# Nanobody edits at the surface of a Desulfacinum infernum protein

The target is the putative zinc-or iron-chelating domain-containing protein from Desulfacinum infernum.

Target sequence: MSRKSYGAPDFTLEDLYAMIPEMQCIDGCTECCRRFGVPSRTPLEDARIREYLASQGRTVLPAQGTTCPYLTDRGCTIYPVRPFTCRLFGTSPNYLCPHGARPLELLHEDLEAEIFARYQDFFHRGA

Starting nanobody, numbered sequentially along the chain: QVQLQESGGGLVQPGGSLRLSCAASGRTLSSARHSWFRQAPGKEREFVAVAFFKFGLTFYADSVQGRFTVSRDDAKNTVYLQMNSLKPEDTAVYYCAISELDRYGPYYSYWGQGTQVTVSS

Predicted starting complex, target first:
Amino acid sequence: MSRKSYGAPDFTLEDLYAMIPEMQCIDGCTECCRRFGVPSRTPLEDARIREYLASQGRTVLPAQGTTCPYLTDRGCTIYPVRPFTCRLFGTSPNYLCPHGARPLELLHEDLEAEIFARYQDFFHRGA
Amino acid sequence: QVQLQESGGGLVQPGGSLRLSCAASGRTLSSARHSWFRQAPGKEREFVAVAFFKFGLTFYADSVQGRFTVSRDDAKNTVYLQMNSLKPEDTAVYYCAISELDRYGPYYSYWGQGTQVTVSS
Repeated sequence: MSRKSYGAPDFTLEDLYAMIPEMQCIDGCTECCRRFGVPSRTPLEDARIREYLASQGRTVLPAQGTTCPYLTDRGCTIYPVRPFTCRLFGTSPNYLCPHGARPLELLHEDLEAEIFARYQDFFHRGA
Repeated sequence: QVQLQESGGGLVQPGGSLRLSCAASGRTLSSARHSWFRQAPGKEREFVAVAFFKFGLTFYADSVQGRFTVSRDDAKNTVYLQMNSLKPEDTAVYYCAISELDRYGPYYSYWGQGTQVTVSS
């Protein structure tokens, strides 16, 4: 079995998300989900969310002020497919969780820049 | 399931070098996020390095930048941490960790048991 070379392999949304460290959120905290409304997403992320919802017999929800419509008493109902912005919040000194939750490591400036550069490529690929 | 085993720790004099190994058993993890952490007695775990070998990217904590290098041998499914110009402050148990994200599943992290590095006169 030949090893894939580094260079020009297909870079996926899953690859992008894996570059972001997992947040160690305060148990039960949903404050960010109540402040930023419907999560911003690229066309590819939107398609991914629609596919996930369809698998559960659900459809996309309209905006409801500043509270994310996918938030329930049991947490985020699209957690496995939550978009880039929801995964990124709290992971960098530029947008720390105000309640003190932190990832295992904060994003270094160079890694953060690389993550954003790759995220921007999805605006051009998502058609 | 993935299991990780660190090796290569030991006693070394200041200025010396060691190479730690993190051998993975189970499936190949070429698209995973590979990290090194360390923990000195009485201190919290500290980030050392992270590598994304699929993309040729590595990042280091400021305290080890220029002295430590992460690499991989795909044939052996093993990640290395080359530690040069070692200082007493580098004394710690070193852990490797591998993280991956299933498509619709949870974020998985796998940790080794650790290997002791002691830098002492």

All structures and outcomes here come from computational prediction, and none has been confirmed by experiment.

## CDR2 and CDR3 contacts

Q: The first trial gives the binder isoleucine in place of both Val50 and Leu101, and glutamine in place of Tyr107. On the target, Val50 grazes Glu105, Leu101 rests on Tyr17, and Tyr107 meets Glu22. What happens?

A: Predicted binding is reduced, so the starting design remains the incumbent, the best so far. The model cannot place the variant reliably, and no single edit can be blamed.

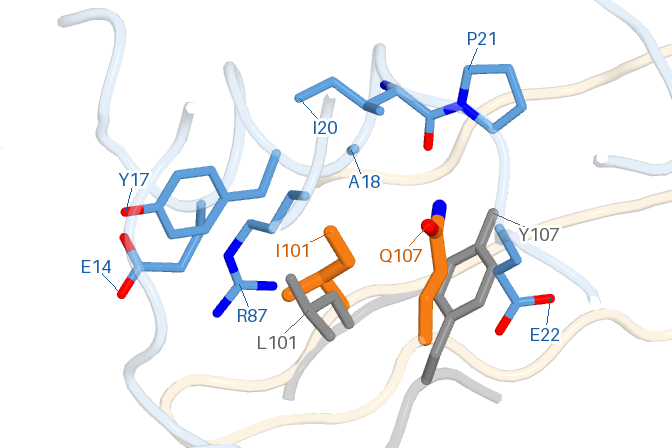
Isoleucine in place of Leu101 and glutamine in place of Tyr107 near target Tyr17 and Glu22, with old side chains gray, new ones orange and target residues blue. Only one of the repeated predictions is pictured each time, with dashes for its possible hydrogen bonds; a bond that most other predictions lack is treated as absent in the text.

Q: Binder Phe55, in CDR2, lies against the target's Phe11, Asp15 and Arg118. How does leucine in place of Phe55 fare?

A: Predicted binding is essentially unchanged, and the incumbent stays. Leucine touches target Phe11 and Met19, suggesting that this nonpolar patch does not require an aromatic ring.

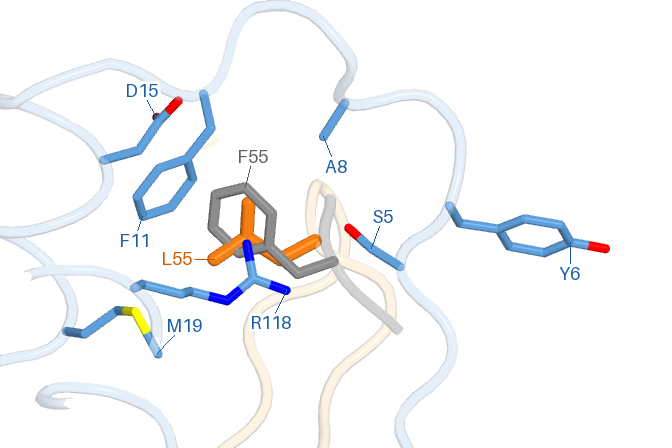
Leucine in place of Phe55, beside target Phe11, Asp15, Met19 and Arg118.

Q: What about glutamate in place of Phe55, whose ring meets target Phe11, Asp15 and Arg118?

A: Predicted affinity falls, and the edit is dropped. No dependable pose emerges. Although glutamate could pair with Arg118, a negative charge beside Phe11 and Asp15 probably costs more than it gains.

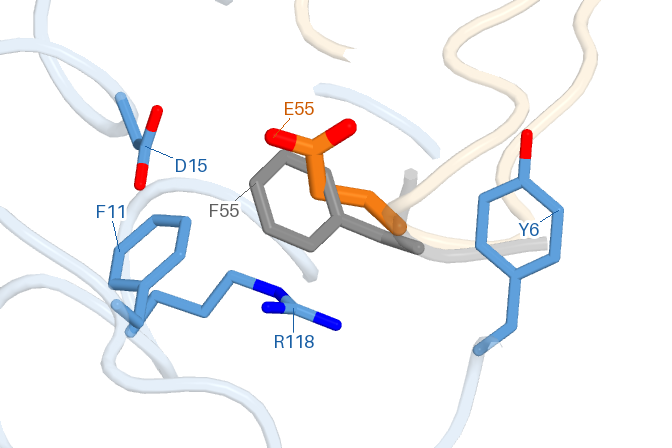
Glutamate in place of Phe55, overlaid on the earlier pose with target Phe11, Asp15 and Arg118.

Q: Binder Phe59, also in CDR2, sits against target Asp110 and Leu111. What does valine in place of Phe59 do?

A: Predicted binding is improved, and Val59 joins the incumbent. Valine keeps both contacts. Elsewhere, binder Phe55 gains target Met19, and binder Tyr104 trades target Glu51 and Tyr52 for Pro80. The smaller side chain may let the whole binder settle differently.

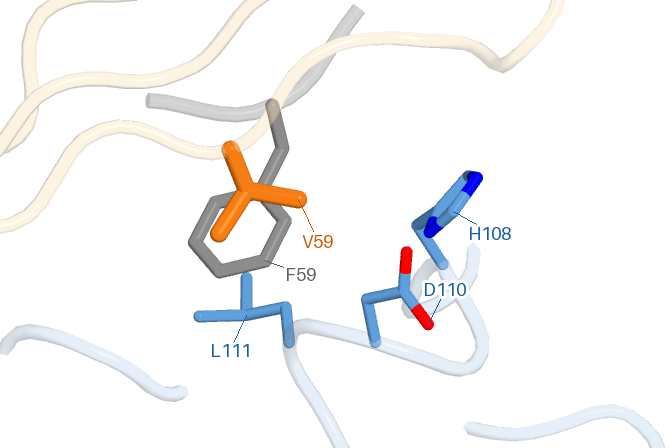
Valine in place of Phe59, beside target His108, Asp110 and Leu111.

Q: This trial puts tryptophan in place of Phe55, phenylalanine in place of Leu101 and alanine in place of Arg103. Phe55 covers the target's Phe11 patch and Leu101 its Tyr17, while Arg103 has a salt bridge to its Glu14 and a backbone hydrogen bond to its Arg48. What follows?

A: The variant scores far below the incumbent and has no reliable pose. Larger rings may crowd the interface, and alanine cannot form the salt bridge, but these effects are not separated.

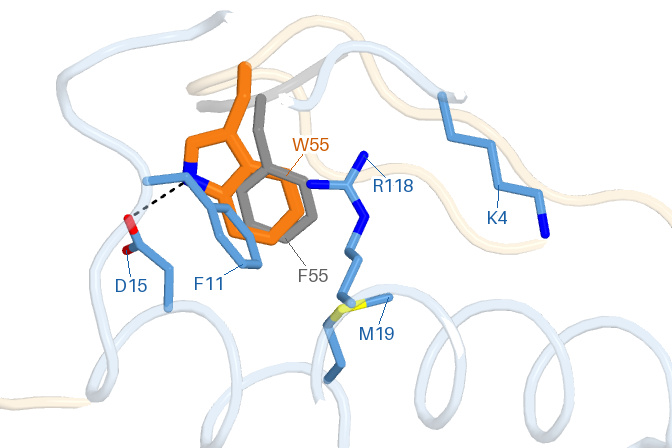
Tryptophan in place of Phe55, with target Phe11, Asp15, Met19 and Arg118.

Q: Binder Gly56 brushes target Lys4, Leu57 leans on target Glu114, and Arg103 engages target Glu14 and Arg48. What comes of alanine in place of Gly56, isoleucine in place of Leu57 and phenylalanine in place of Arg103?

A: This is a poorer predicted binder and is set aside. Ala56 reaches target Met1, and Ile57 adds target Arg118. Phe103 still touches Glu14 but loses the salt bridge and hydrogen bond, which may outweigh those gains, though any of the edits could contribute.

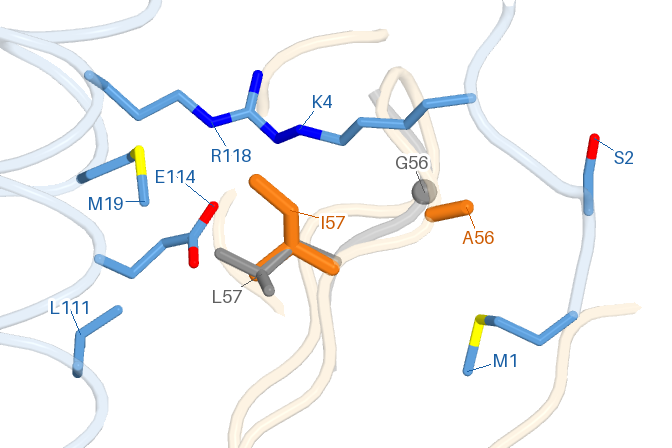
Isoleucine in place of Leu57 and alanine in place of Gly56, near target Met1, Glu114 and Arg118.

Q: Binder Phe52, in CDR2, nestles against target Met19 and Leu111. How does tyrosine in place of Phe52 compare?

A: Predicted affinity falls sharply, so phenylalanine stays. The model finds no convincing pose. The added hydroxyl plausibly lacks room or a hydrogen-bond partner among these nonpolar side chains.

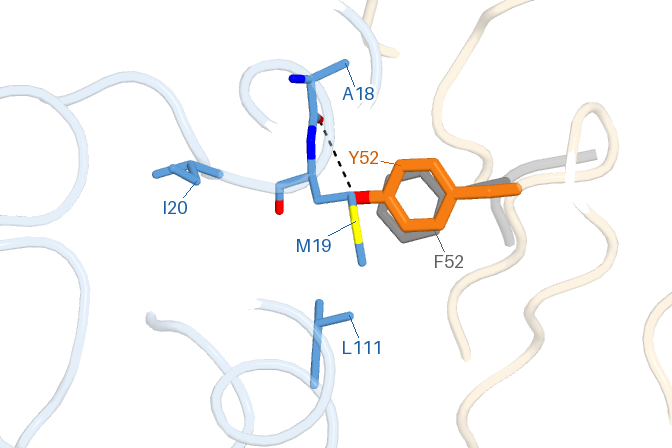
Tyrosine in place of Phe52, with target Ala18, Met19, Ile20 and Leu111.

Q: Binder Tyr107, in CDR3, hydrogen-bonds to the backbone of target Ile20 and lies along Pro21 and Glu22. What does arginine in place of Tyr107 bring?

A: By the model, the variant is less likely to bind, and tyrosine stays. Arginine only skims Glu22, forming no salt bridge, and binder Leu101 loses target Tyr17. Tyrosine's ring and hydroxyl seem more useful here than a complementary charge.

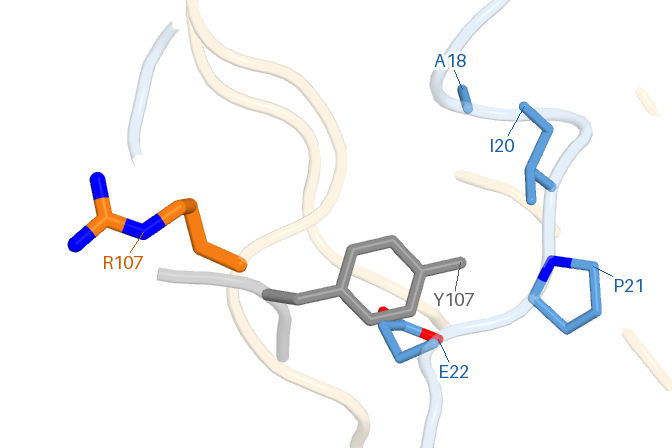
Arginine in place of Tyr107, beside target Ile20, Pro21 and Glu22.

## Across the three loops

Q: Binder Leu29 in CDR1 and Pro106 in CDR3 make no lasting contact, while Phe55 touches target Phe11, Asp15, Met19 and Arg118. What results from serine in place of Leu29, leucine in place of Phe55 and methionine in place of Pro106?

A: Predicted affinity rises, and all three edits carry forward. Ser29 hydrogen-bonds to target Glu14, Met106 lies on target Tyr79 and Pro80, and Leu55 keeps Phe11, Met19 and Arg118. Binder Ser31 and Asp62 gain hydrogen bonds to target Asp15 and His108, respectively. Leu55 alone made little difference earlier, so the newly engaged positions may explain the gain, but neither is tested alone.

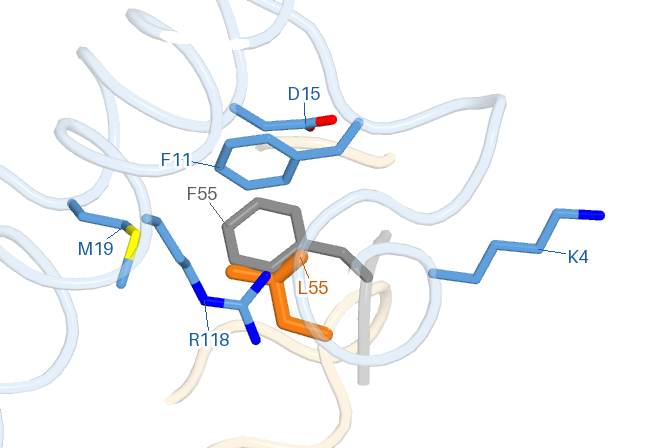
Leucine in place of Phe55, with target Phe11, Met19 and Arg118.

Q: Binder Leu101, in CDR3, now rests on Glu14, Tyr17 and Ala18 of a target helix. What is the effect of asparagine in place of Leu101?

A: Predicted binding is greatly reduced, and leucine is retained. No trustworthy pose is found. Asparagine is close to leucine in size but polar, so nonpolar contact with Tyr17 and Ala18 probably matters.

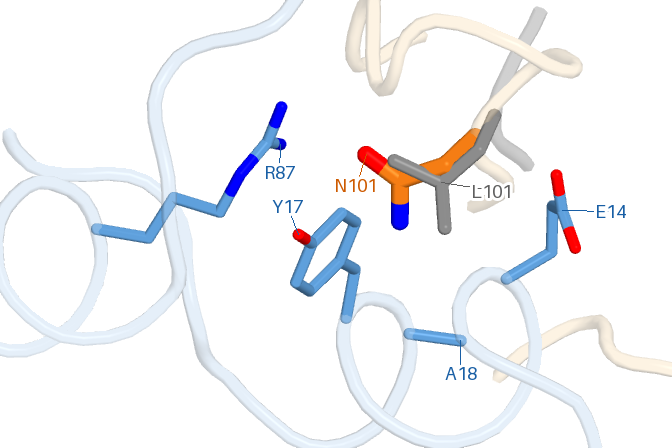
Asparagine in place of Leu101, near target Glu14, Tyr17 and Ala18.

Q: Binder Ser99, in CDR3, has no consistent contact with the target. How does threonine in place of Ser99 perform?

A: It yields a better predicted binder, which becomes the incumbent. Thr99 makes no consistent contact either, so contacts do not explain the gain. Its branched side chain might steady the loop.

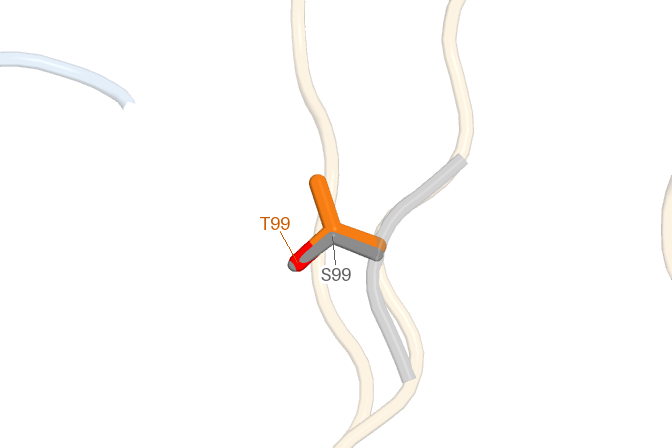
Threonine in place of Ser99, with no target residue close enough to draw.

Q: Next come tyrosine in place of Phe52, glutamine in place of Leu55 and arginine in place of Gly105. Phe52 and Leu55 share the patch around target Met19, and Gly105 makes a backbone hydrogen bond to target Arg87. What does the model predict?

A: Predicted affinity drops steeply, and nothing is kept. The pose is uncertain. Tyr52 was damaging alone and could account for the loss, so little can be concluded about the other two edits.

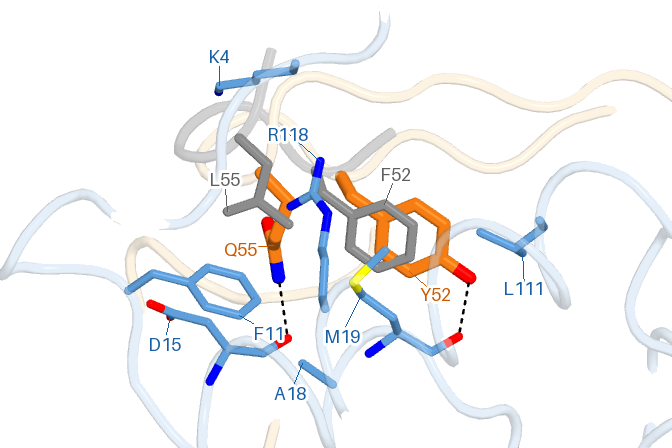
Glutamine in place of Leu55 and tyrosine in place of Phe52, near target Phe11, Met19 and Leu111.

Q: Binder Gly56, in CDR2, now has no regular partner on the target. What does aspartate in place of Gly56 do?

A: The variant scores about level with the incumbent and is not adopted. Aspartate also finds no partner, which probably explains why its charge is tolerated.

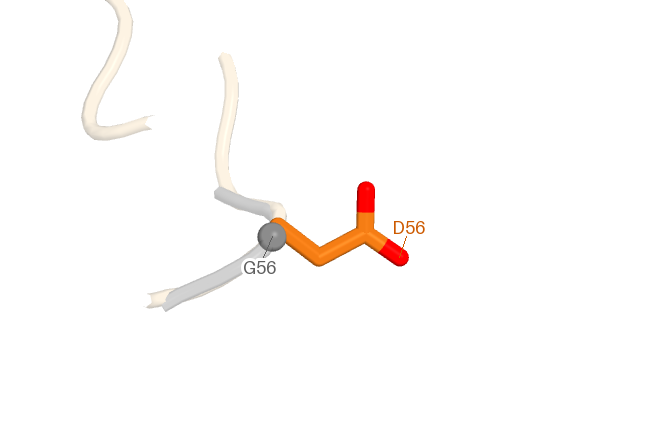
Aspartate in place of Gly56, with no target residue within drawing range.

## Around target Leu111 and Tyr79

Q: Binder His34 in CDR1 makes no lasting contact, Val59 meets target His108 and Leu111, and Met106 covers target Tyr79 and Pro80. How do aspartate in place of His34, phenylalanine in place of Val59 and tyrosine in place of Met106 fare together?

A: Predicted binding is reduced, and the incumbent stands. Asp34 remains unengaged, Phe59 swaps His108 for target Asp110, and Tyr106 loses Pro80. Binder Ser29 also loses its bond to target Glu14. A cost from Phe59 would fit the earlier preference for valine, but is not isolated here.

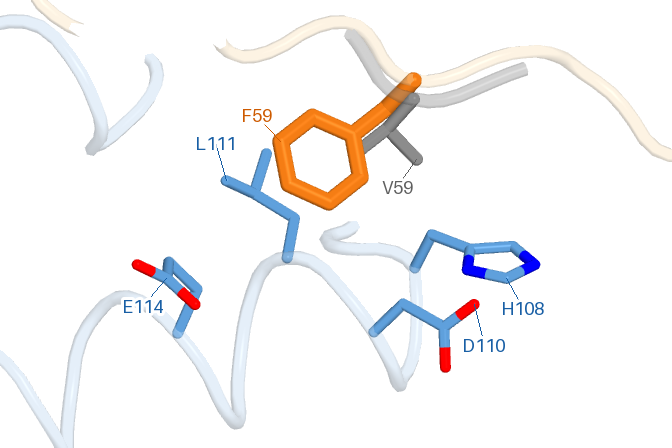
Phenylalanine in place of Val59, beside target His108, Asp110 and Leu111.

Q: Binder Leu55 touches target Phe11, Asp15, Met19 and Arg118, with Val59 and Met106 seated as before. What about phenylalanine in place of both Leu55 and Val59, plus glutamate in place of Met106?

A: The combination scores below the incumbent and is discarded. Glu106 forms a salt bridge with target Arg82 but loses Pro80, Phe55 loses Met19 and Arg118, and Phe59 leaves target His108 while adding Asp110 and Glu114. The new charge pair apparently cannot offset the altered packing.

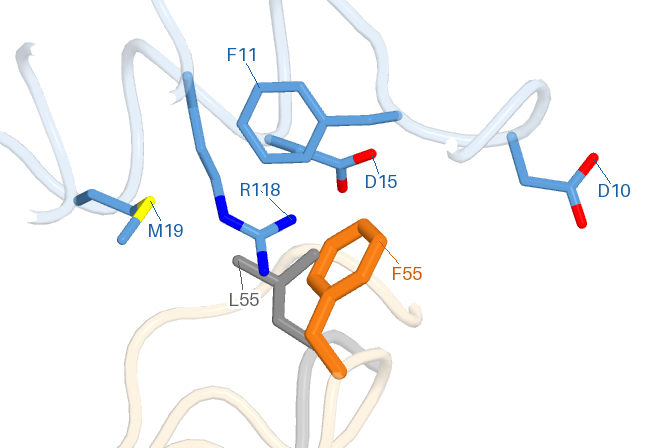
Phenylalanine in place of Leu55, with target Phe11, Asp15, Met19 and Arg118.

## Around target Glu14

Q: Binder Gly105, in CDR3, has a backbone hydrogen bond to target Arg87. What happens with tryptophan in place of Gly105?

A: The model rates binding as less likely, and glycine stays. Tryptophan reaches target Leu13, Glu14, Tyr17 and Arg48, but the Arg87 bond disappears, as does binder Tyr104's backbone bond to Arg48. The bulky ring probably displaces the loop.

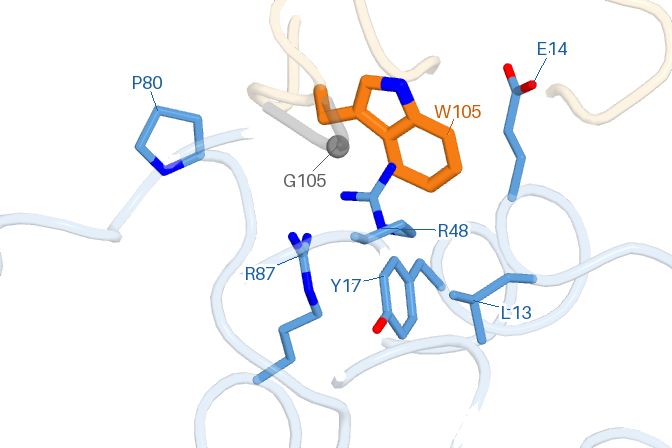
Tryptophan in place of Gly105, among target Leu13, Tyr17, Arg48 and Arg87.

Q: Binder Ser31, in CDR1, touches target Glu14 and hydrogen-bonds to Asp15. How does asparagine in place of Ser31 compare?

A: Predicted affinity falls, so serine remains. Asparagine keeps the Asp15 bond and reaches target Ala18, but binder Ser29 loses its Glu14 bond, Phe52 loses Ala18, and Lys54 loses packing against target Asp10. The longer side chain may nudge its neighbours out of position.

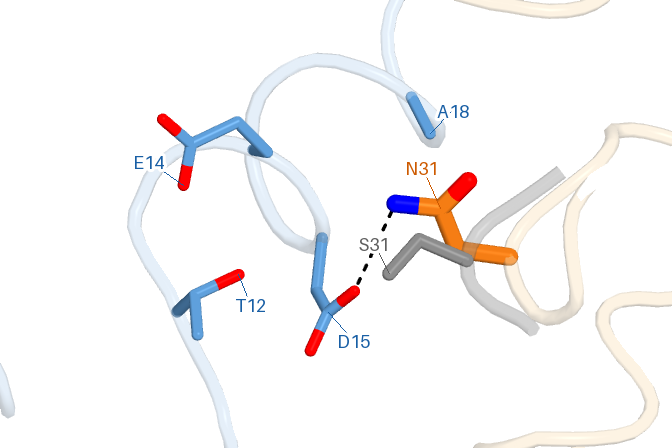
Asparagine in place of Ser31, beside target Glu14, Asp15 and Ala18.

## The whole interface

The best design overall has serine in place of Leu29, leucine in place of Phe55, valine in place of Phe59, threonine in place of Ser99 and methionine in place of Pro106. It is a far better predicted binder than the start, with a confidently modelled interface.

Final sequence: QVQLQESGGGLVQPGGSLRLSCAASGRTSSSARHSWFRQAPGKEREFVAVAFFKLGLTVYADSVQGRFTVSRDDAKNTVYLQMNSLKPEDTAVYYCAITELDRYGMYYSYWGQGTQVTVSS

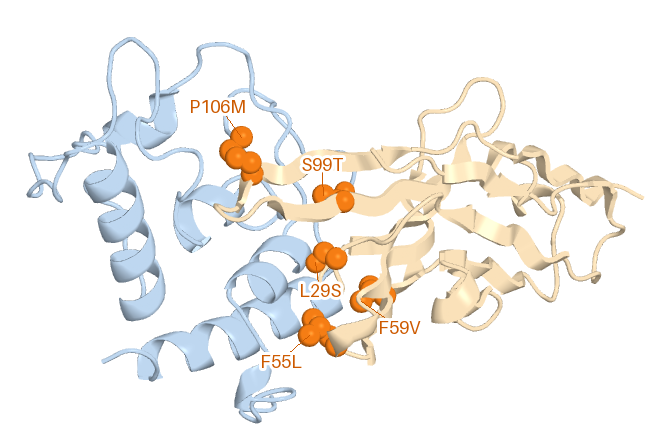
The final complex, with the target pale blue, the binder pale orange and side chains that differ from the start as orange spheres.

The predictions favor nonpolar binder side chains on the target's nonpolar patches: phenylalanine at 52 against Met19 and Leu111, leucine or phenylalanine at 55 against Phe11, compact valine at 59 against Leu111, and leucine at 101 against Tyr17. Threonine is preferred at 99 despite lacking a steady contact, while Ser29 and Met106 are supported only as part of a combined edit.

Around this core, the model favors keeping the hydrogen bonds from small Ser31, Gly105 and aromatic Tyr107 to target Asp15, Arg87 and Ile20, respectively. Binder Arg33 and Lys54 form salt bridges with target Glu105 and Asp15, and binder Tyr104 lies on target Tyr52, Pro80 and Val81, though no edit tests these three.

The predictions disfavor added polarity at binder positions 52 and 101, negative charge at 55, arginine at 107, and extra bulk at 31, 59 or 105, even when the larger side chain makes new contacts.